Designing a minibinder against a streptococcal amidase family protein

The target is an N-acetylmuramoyl-L-alanine amidase family protein from an unclassified Streptococcus, possibly a single domain of it.

Target sequence: MWYFHKADGSLATGWVKDGDTWYYLKDDGSMVTGWVKDGNVWYFLNSNGSMSTGWVKDGDTWYYLDPSGAMKENQWFEVSGKWYYVDSSGKLAVNTRVEGYLVNENGEWVS

Starting design, a 67-residue minibinder: YIERLVASRDIDAVLAFLRANPEDKRRVAEITMRRLDAIRDSGDESEETVELREEYVALMSAVLNLQ

Co-folded model of the target and the binder:
């Protein structure tokens, strides 16, 4: 179990930045991996505890974390020239129509 | 008129038009996407063109997410 210490020697909790990488620590100081909700925002911590950004696959479903780590939900957004939609749970829409726009198997708006 | 409105990249004006003309949302989105495609196809990497692309991306985001 990974832990971080504050300058005063006590265990760190909550968000901790080490180098350029963010980690999230529980109230007991233990490191979170997987999904965590902080306030009204979902984040994803990789298996090494680092905060993920960009595309994340969980099961058969894709999610997108913005540069702050916040999961995008209930919106259309652009990545590298392609347009995507995620629902209120953050799930990428695929092989369907969203508000009349067709997205393909990769979630990309095609028509 | 819609072409000129999109070319202005004035988000507030485009959204005001769409609130008054909700049936035109798809056409506005398609015209905006064609301008983004034209920028991509040009291969122009100048600072001016990068800024222009970003303005159209911001416009498209506002249009697609208009409630």
């Amino acid at each position: 179990m990974w832990y971080f210490h504050k300058a005063d020697g006590s265990l760190a909790t909550g968000w901790v930045k080490d180098g350029d990488t963010w980690y999230y620590l529980k109230d007991d100081g233990s490191m979170v991996t997987g999904w965590v909700k902080d306030g009204n925002v979902w984040y994803f911590l990789n298996s090494n505890g680092s905060m993920s950004t960009g595309w994340v696959k969980d099961g058969d479903t894709w999610y997108y974390l913005d540069p702050s780590g916040a999961m995008k939900e209930n919106q259309w957004f652009e990545v590298s020239g392609k347009w995507y939609y995620v629902d209120s749970s953050g799930k990428l829409a695929v092989n369907t129509r969203v508000e009349g726009y067709l997205v393909n198997e990769n979630g990309e708006w095609v028509s | 008129y819609i072409e000129r409105l999109v070319a202005s990249r004035d988000i507030d004006a485009v959204l005001a038009f769409l609130r008054a003309n909700p049936e035109d949302k798809r056409r506005v989105a398609e015209i905006t996407m064609r301008r983004l495609d034209a920028i991509r196809d040009s291969g122009d990497e100048s600072e001016e063109t990068v800024e222009l692309r970003e303005e159209y991306v911001a416009l498209m985001s506002a249009v697609l997410n208009l409630q």

All structures and binding changes here come from computation, not measurement.

The starting design meets the target with two helices. From helix 3, Arg26 lies against target Tyr101 and hydrogen-bonds to the backbone of target Gly100, while Met33 touches target Trp83 and Trp109. From helix 4, Val57, Met60, Ser61 and Leu64 gather around target Trp83, Arg53 pairs with target Glu78, and Asn65 meets target Gln75 and Trp76. This design is the first running best.

1. True or false: with Lys25Arg, the binder no longer binds as well as the running best? Prediction: False; it binds about as well. On helix 3, Lys25 only grazes target Glu99 and Tyr101. Arginine forms a salt bridge with that glutamate, but the pairing brings no evident gain and is not kept.

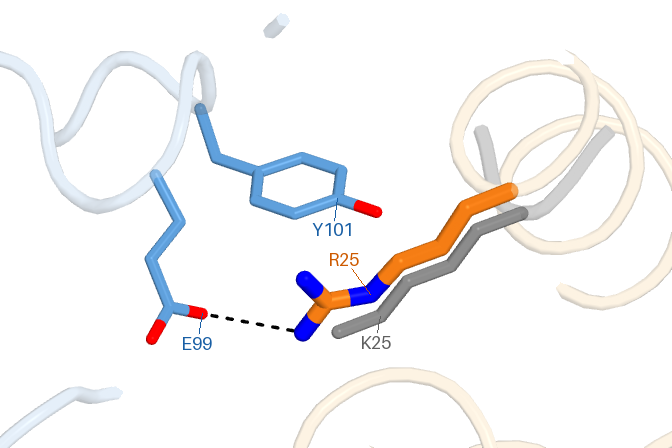
Lys25Arg near target Glu99 and Tyr101, with the old side chain gray, the new one orange and target residues blue. These views use one predicted model apiece and draw its polar contacts as dashes; the text counts only contacts that most of the models share.

2. What happens to binding when the binder carries Ala29Arg, Arg53Glu, Ser61Val and Asn65Leu? Prediction: It probably deteriorates sharply. The original residues span both contact helices, and the variant has no reliable placement. Glu53 might repel target Glu78, arginine's former partner, but no single replacement can be blamed.

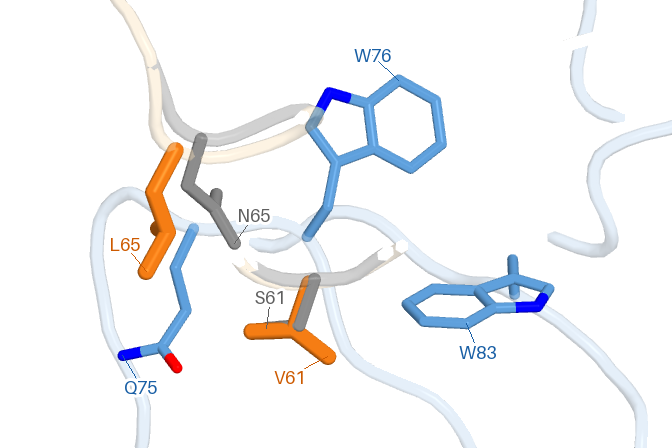
Asn65Leu and Ser61Val laid onto the earlier design's pose, with target Gln75, Trp76 and Trp83.

3. How does Leu64Arg compare with the running best? Prediction: It probably underperforms by a wide margin. Leu64 nestles among target Trp76, Trp83 and Tyr101. The variant's pose is uncertain, but burying a charge among these rings is plausibly costly.

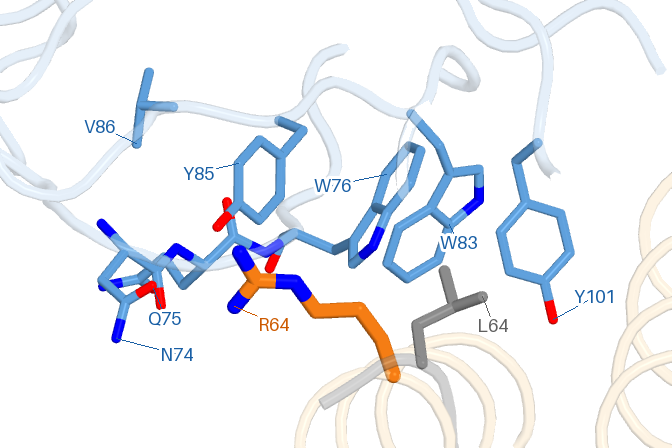
Leu64Arg laid onto the earlier design's pose, with target residues including Trp76, Trp83 and Tyr101.

4. What is the verdict on Asn65Leu alone: tighter, looser or the same? Prediction: Much looser. Asn65, at the end of helix 4, hydrogen-bonds to the backbone of target Trp76. Leucine is similar in size but has no polar group, so losing that bond may be the cause. No dependable pose emerges.

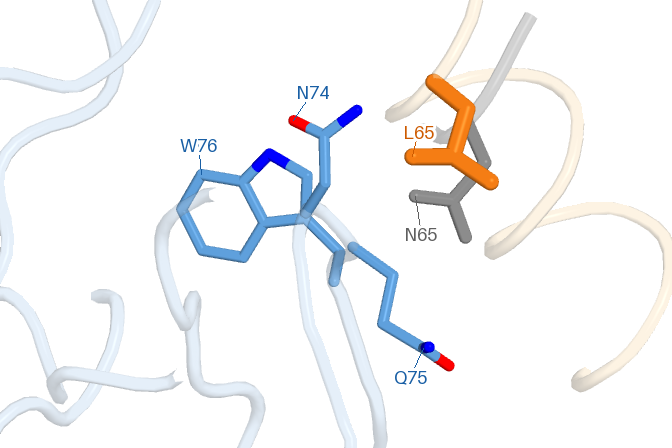
Asn65Leu beside target Asn74, Gln75 and Trp76.

5. Does the Arg53Ser variant hold the target more tightly? Prediction: Seemingly not; its grip loosens. Short, neutral serine cannot reproduce the salt bridge from helix 4 to target Glu78. That may explain the decline, although the new contacts are uncertain.

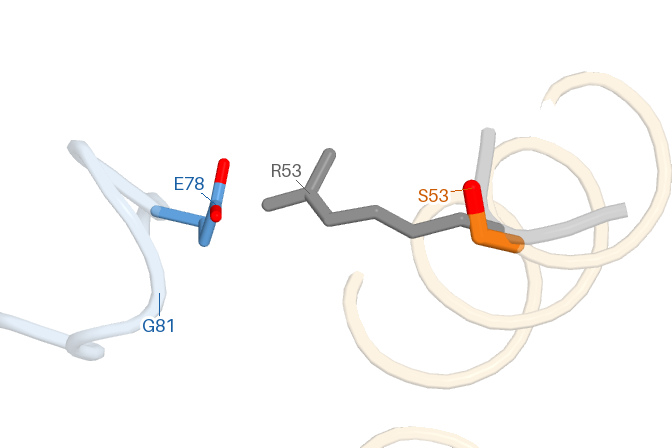
Arg53Ser with target Glu78 and Gly81.

6. Does Asn65Gln make this a better or a worse binder? Prediction: A far worse binder. Glutamine keeps the amide but adds a carbon, and the variant cannot be placed with confidence. The bond to the target's Trp76 backbone may depend on asparagine's exact reach.

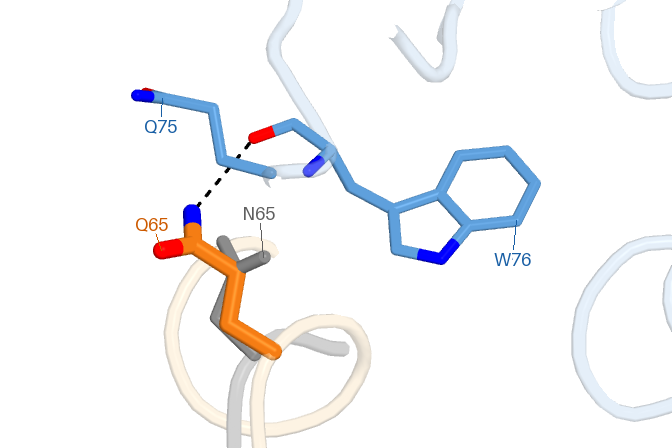
Asn65Gln beside target Gln75 and Trp76.

7. True or false: with Lys25Tyr, the binder no longer binds as well as the running best? Prediction: True; it binds much less well. Lysine's faint contacts do not explain so large a loss, and tyrosine's are unresolved. A flexible, positive side chain may suit the surroundings of target Glu99 better than a ring.

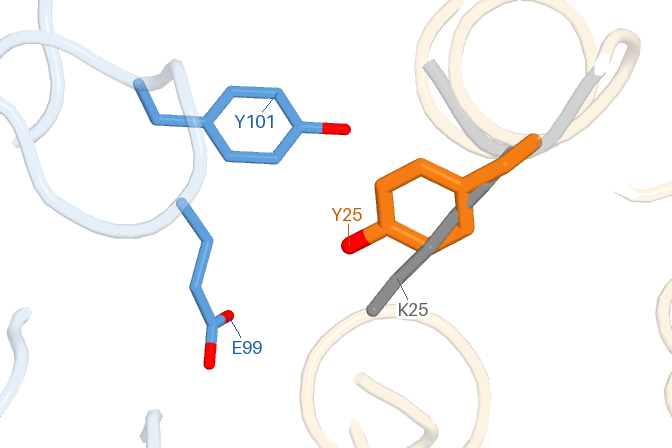
Lys25Tyr near target Glu99 and Tyr101.

8. What happens to binding with Asn65Phe? Prediction: It probably deteriorates greatly. Phenylalanine offers a ring to target Trp76 but cannot replace the amide's hydrogen bond, and no convincing pose results. This position appears to need a small polar group.

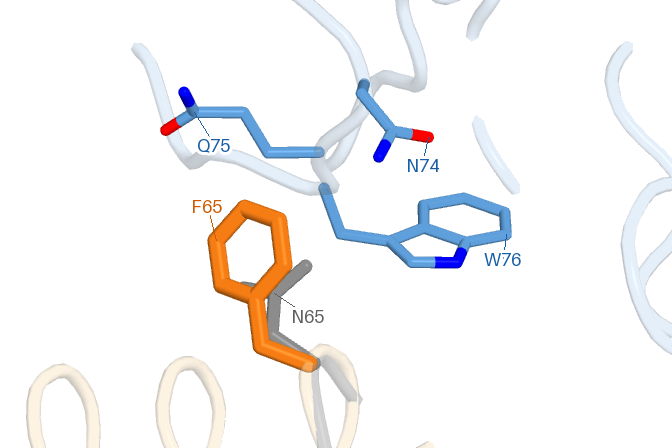
Asn65Phe laid onto the earlier design's pose, with target Asn74, Gln75 and Trp76.

9. How does Arg26Ile compare with the running best? Prediction: It probably outperforms it, and becomes the new running best. Isoleucine gives up the hydrogen bond to target Gly100 but stays against Tyr101. Binder Lys25 now rests on that tyrosine and bonds to the target's Glu99 backbone. Binder Glu30 reaches target Trp109, while binder Met33 leaves target Trp83. Removing arginine's bulky tip may let helix 3 settle more favorably.

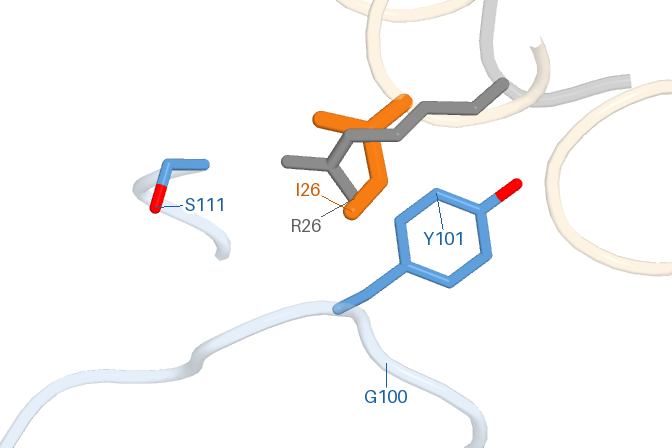
Arg26Ile with target Gly100, Tyr101 and Ser111.

10. What is the verdict on Glu30Asp, Thr32Ile, Asp37Gln and Ala58Pro together: tighter, looser or the same? Prediction: Much looser. Of the original residues, only Glu30 steadily touches the target, at Trp109, and the variant has no reliable pose. Proline may disrupt helix 4, but its effect is not isolated.

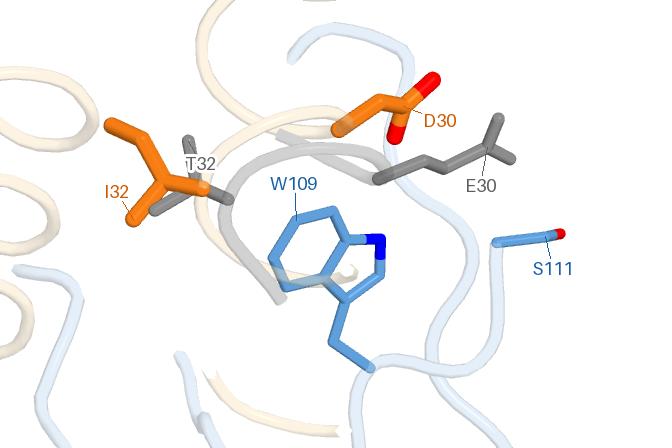
Glu30Asp and Thr32Ile with target Trp109 and Ser111.

11. Does the design with Tyr1Asp, Ala29Pro, Ala58Gln and Leu64Phe hold the target more tightly? Prediction: Seemingly yes, by a large margin, and all four join Ile26 in the running best. Pro29 keeps alanine's contact with target Trp109 and adds Tyr101. Phe64 loses leucine's backbone hydrogen bond to target Trp76 but touches the same rings plus Trp109. Binder Lys25 trades its bond to the target's Glu99 backbone for a salt bridge with that residue and a backbone bond to target Tyr101, and binder Ile26 gains target Gly100. Asp1 and Gln58 make no lasting contact. Fuller coverage of the aromatic surface may help, but the credit belongs to the group.

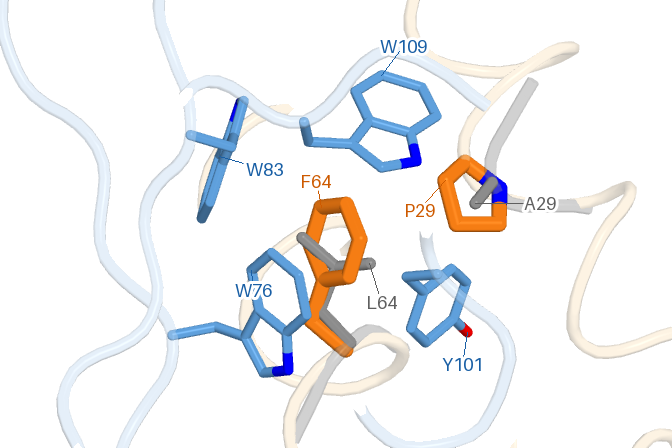
Leu64Phe and Ala29Pro with target Trp76, Trp83, Tyr101 and Trp109.

12. Does the reversal Phe64Leu make a better or a worse binder? Prediction: Neither; it stays comparable. Leucine loses target Trp109 and regains the backbone bond to Trp76, while binder Lys25 shifts from the charge of target Glu99 to its backbone. Phenylalanine stays, though it seems unnecessary for the preceding gain.

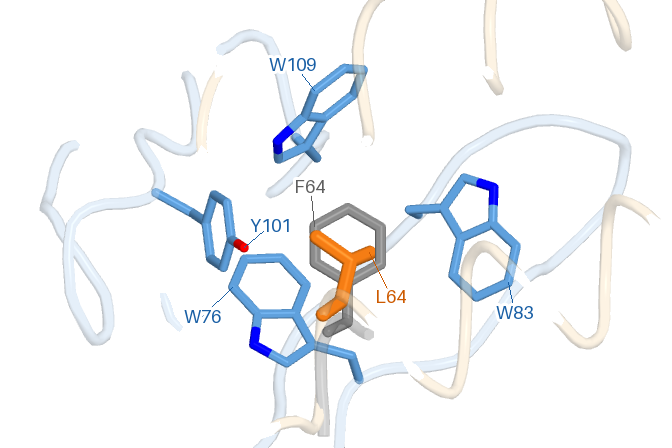
Phe64Leu among target Trp76, Trp83, Tyr101 and Trp109.

13. True or false: with Ile26Lys, Thr32Ile, Met33His and Phe64Leu, the binder no longer binds as well as the running best? Prediction: False; it binds about as well. Lys26 gives up isoleucine's packing and sits near the like charge of target Arg97, and binder Lys25 loses its salt bridge. His33 still touches target Trp109, Ile32 makes no steady contact, and Leu64 regains its backbone bond. These contacts do not readily explain the level outcome. Nothing is carried forward.

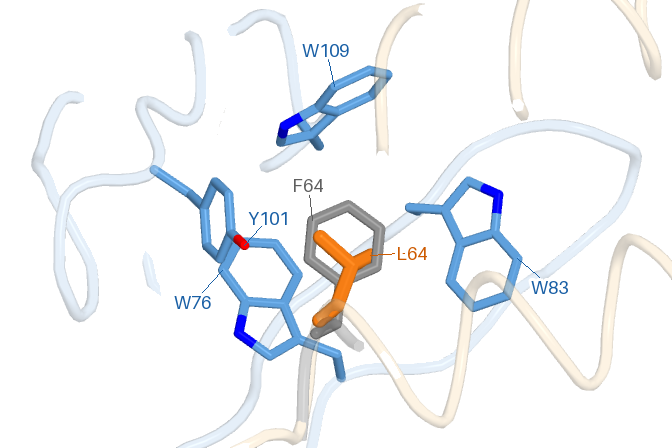
Phe64Leu in this combination, with target Trp76, Trp83, Tyr101 and Trp109.

14. What happens to binding with Ile26Val? Prediction: It probably stays level. Valine meets target Gly100 and Tyr101 as isoleucine does, so the smaller branched side chain appears sufficient. Ile26 remains.

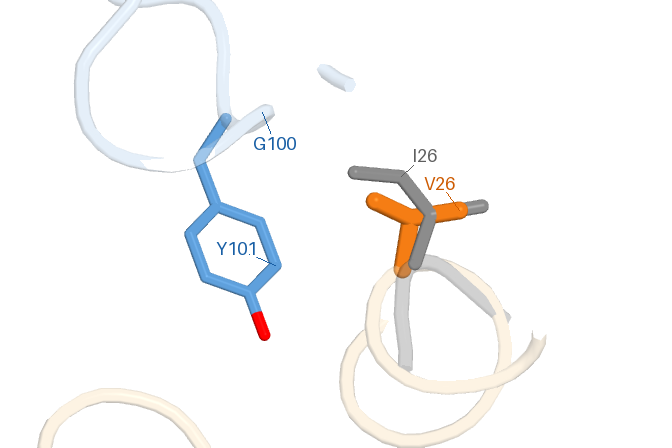
Ile26Val beside target Gly100 and Tyr101.

15. How does the design with Glu30Asp, Met33Arg, Phe64Trp and Leu66Ile compare with the running best? Prediction: It probably underperforms severely. Trp64 touches the same rings as phenylalanine, and Arg33 keeps target Trp109 while bonding to the target's Val110 backbone. Positions 30 and 66 still make little or no contact. However, binder Lys25 and Asn65 lose their packing against target Tyr101 and Trp76, respectively. Larger side chains may push the helices away, though no replacement is isolated.

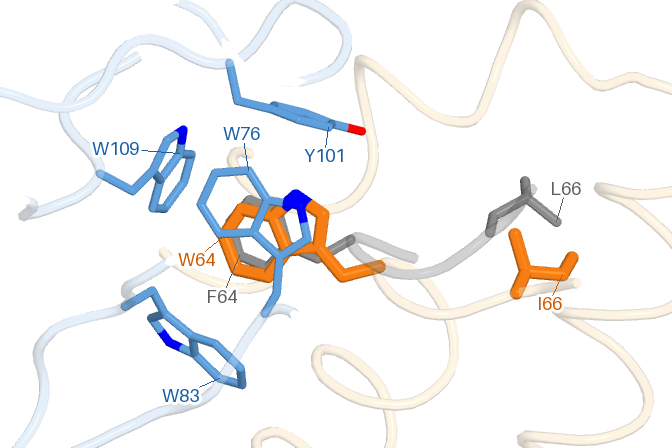
Phe64Trp and Leu66Ile with target Trp76, Trp83, Tyr101 and Trp109.

16. What is the verdict on Pro29Asn: tighter, looser or the same? Prediction: About the same. Asparagine keeps target Trp109 but loses Tyr101. Binder Ile26 leaves target Gly100, and binder Lys25 exchanges its salt bridge and backbone bond for a bond to the target's Glu99 backbone. Proline is retained, but its extra contacts appear dispensable.

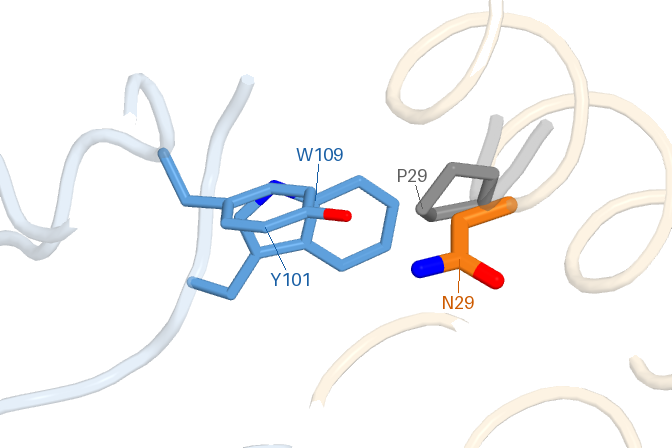
Pro29Asn with target Tyr101 and Trp109.

17. Does the Ala20Thr variant hold the target more tightly? Prediction: Seemingly not; its grip stays similar. Neither residue at this helix 2 position steadily touches the target. Binder Lys25 again swaps its salt bridge for a bond to the target's Glu99 backbone, at no evident cost. Ala20 stays.

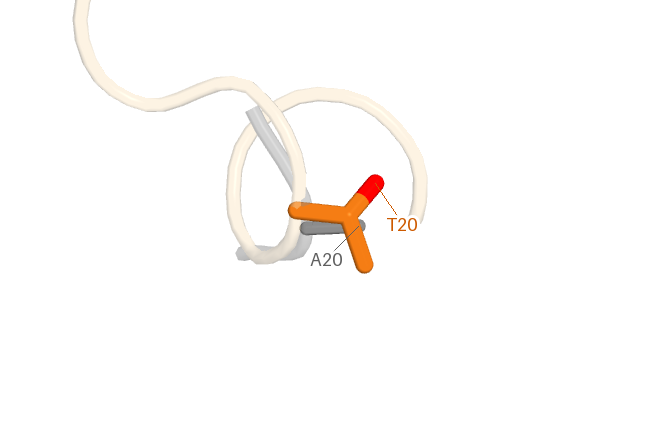
Ala20Thr, with no target residue close enough to be drawn.

The overall best is design 11, which carries Tyr1Asp, Arg26Ile, Ala29Pro, Ala58Gln and Leu64Phe and is predicted to bind far better than the start.

Final sequence: DIERLVASRDIDAVLAFLRANPEDKIRVPEITMRRLDAIRDSGDESEETVELREEYVQLMSAVFNLQ

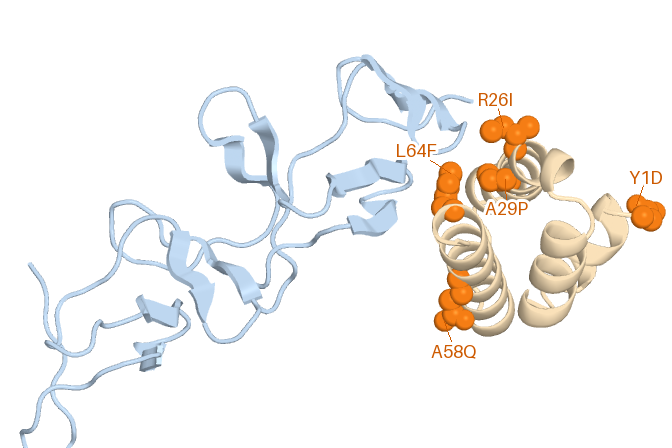
The final complex, with the target pale blue, the binder pale orange and side chains that differ from the start as orange spheres.

The predictions favor a binder that covers target Trp76, Trp83, Tyr101 and Trp109 with mostly nonpolar side chains. Binder positions 26, 29 and 33 on helix 3 and 57, 60, 61 and 64 on helix 4 supply that cover. Isoleucine or valine suits 26, proline or asparagine suits 29, and leucine or phenylalanine suits 64. Around this core, the predictions favor asparagine at 65 for the target's Trp76 backbone and lysine or arginine at 25. They also prefer arginine to serine at 53, although its salt bridge is not among the final contacts.

They disfavor arginine at 64, tyrosine at 25, and leucine, glutamine or phenylalanine at 65. Tryptophan at 64, proline at 58 and aspartate at 30 deserve caution too, though each fares poorly in combinations that leave its own effect unknown.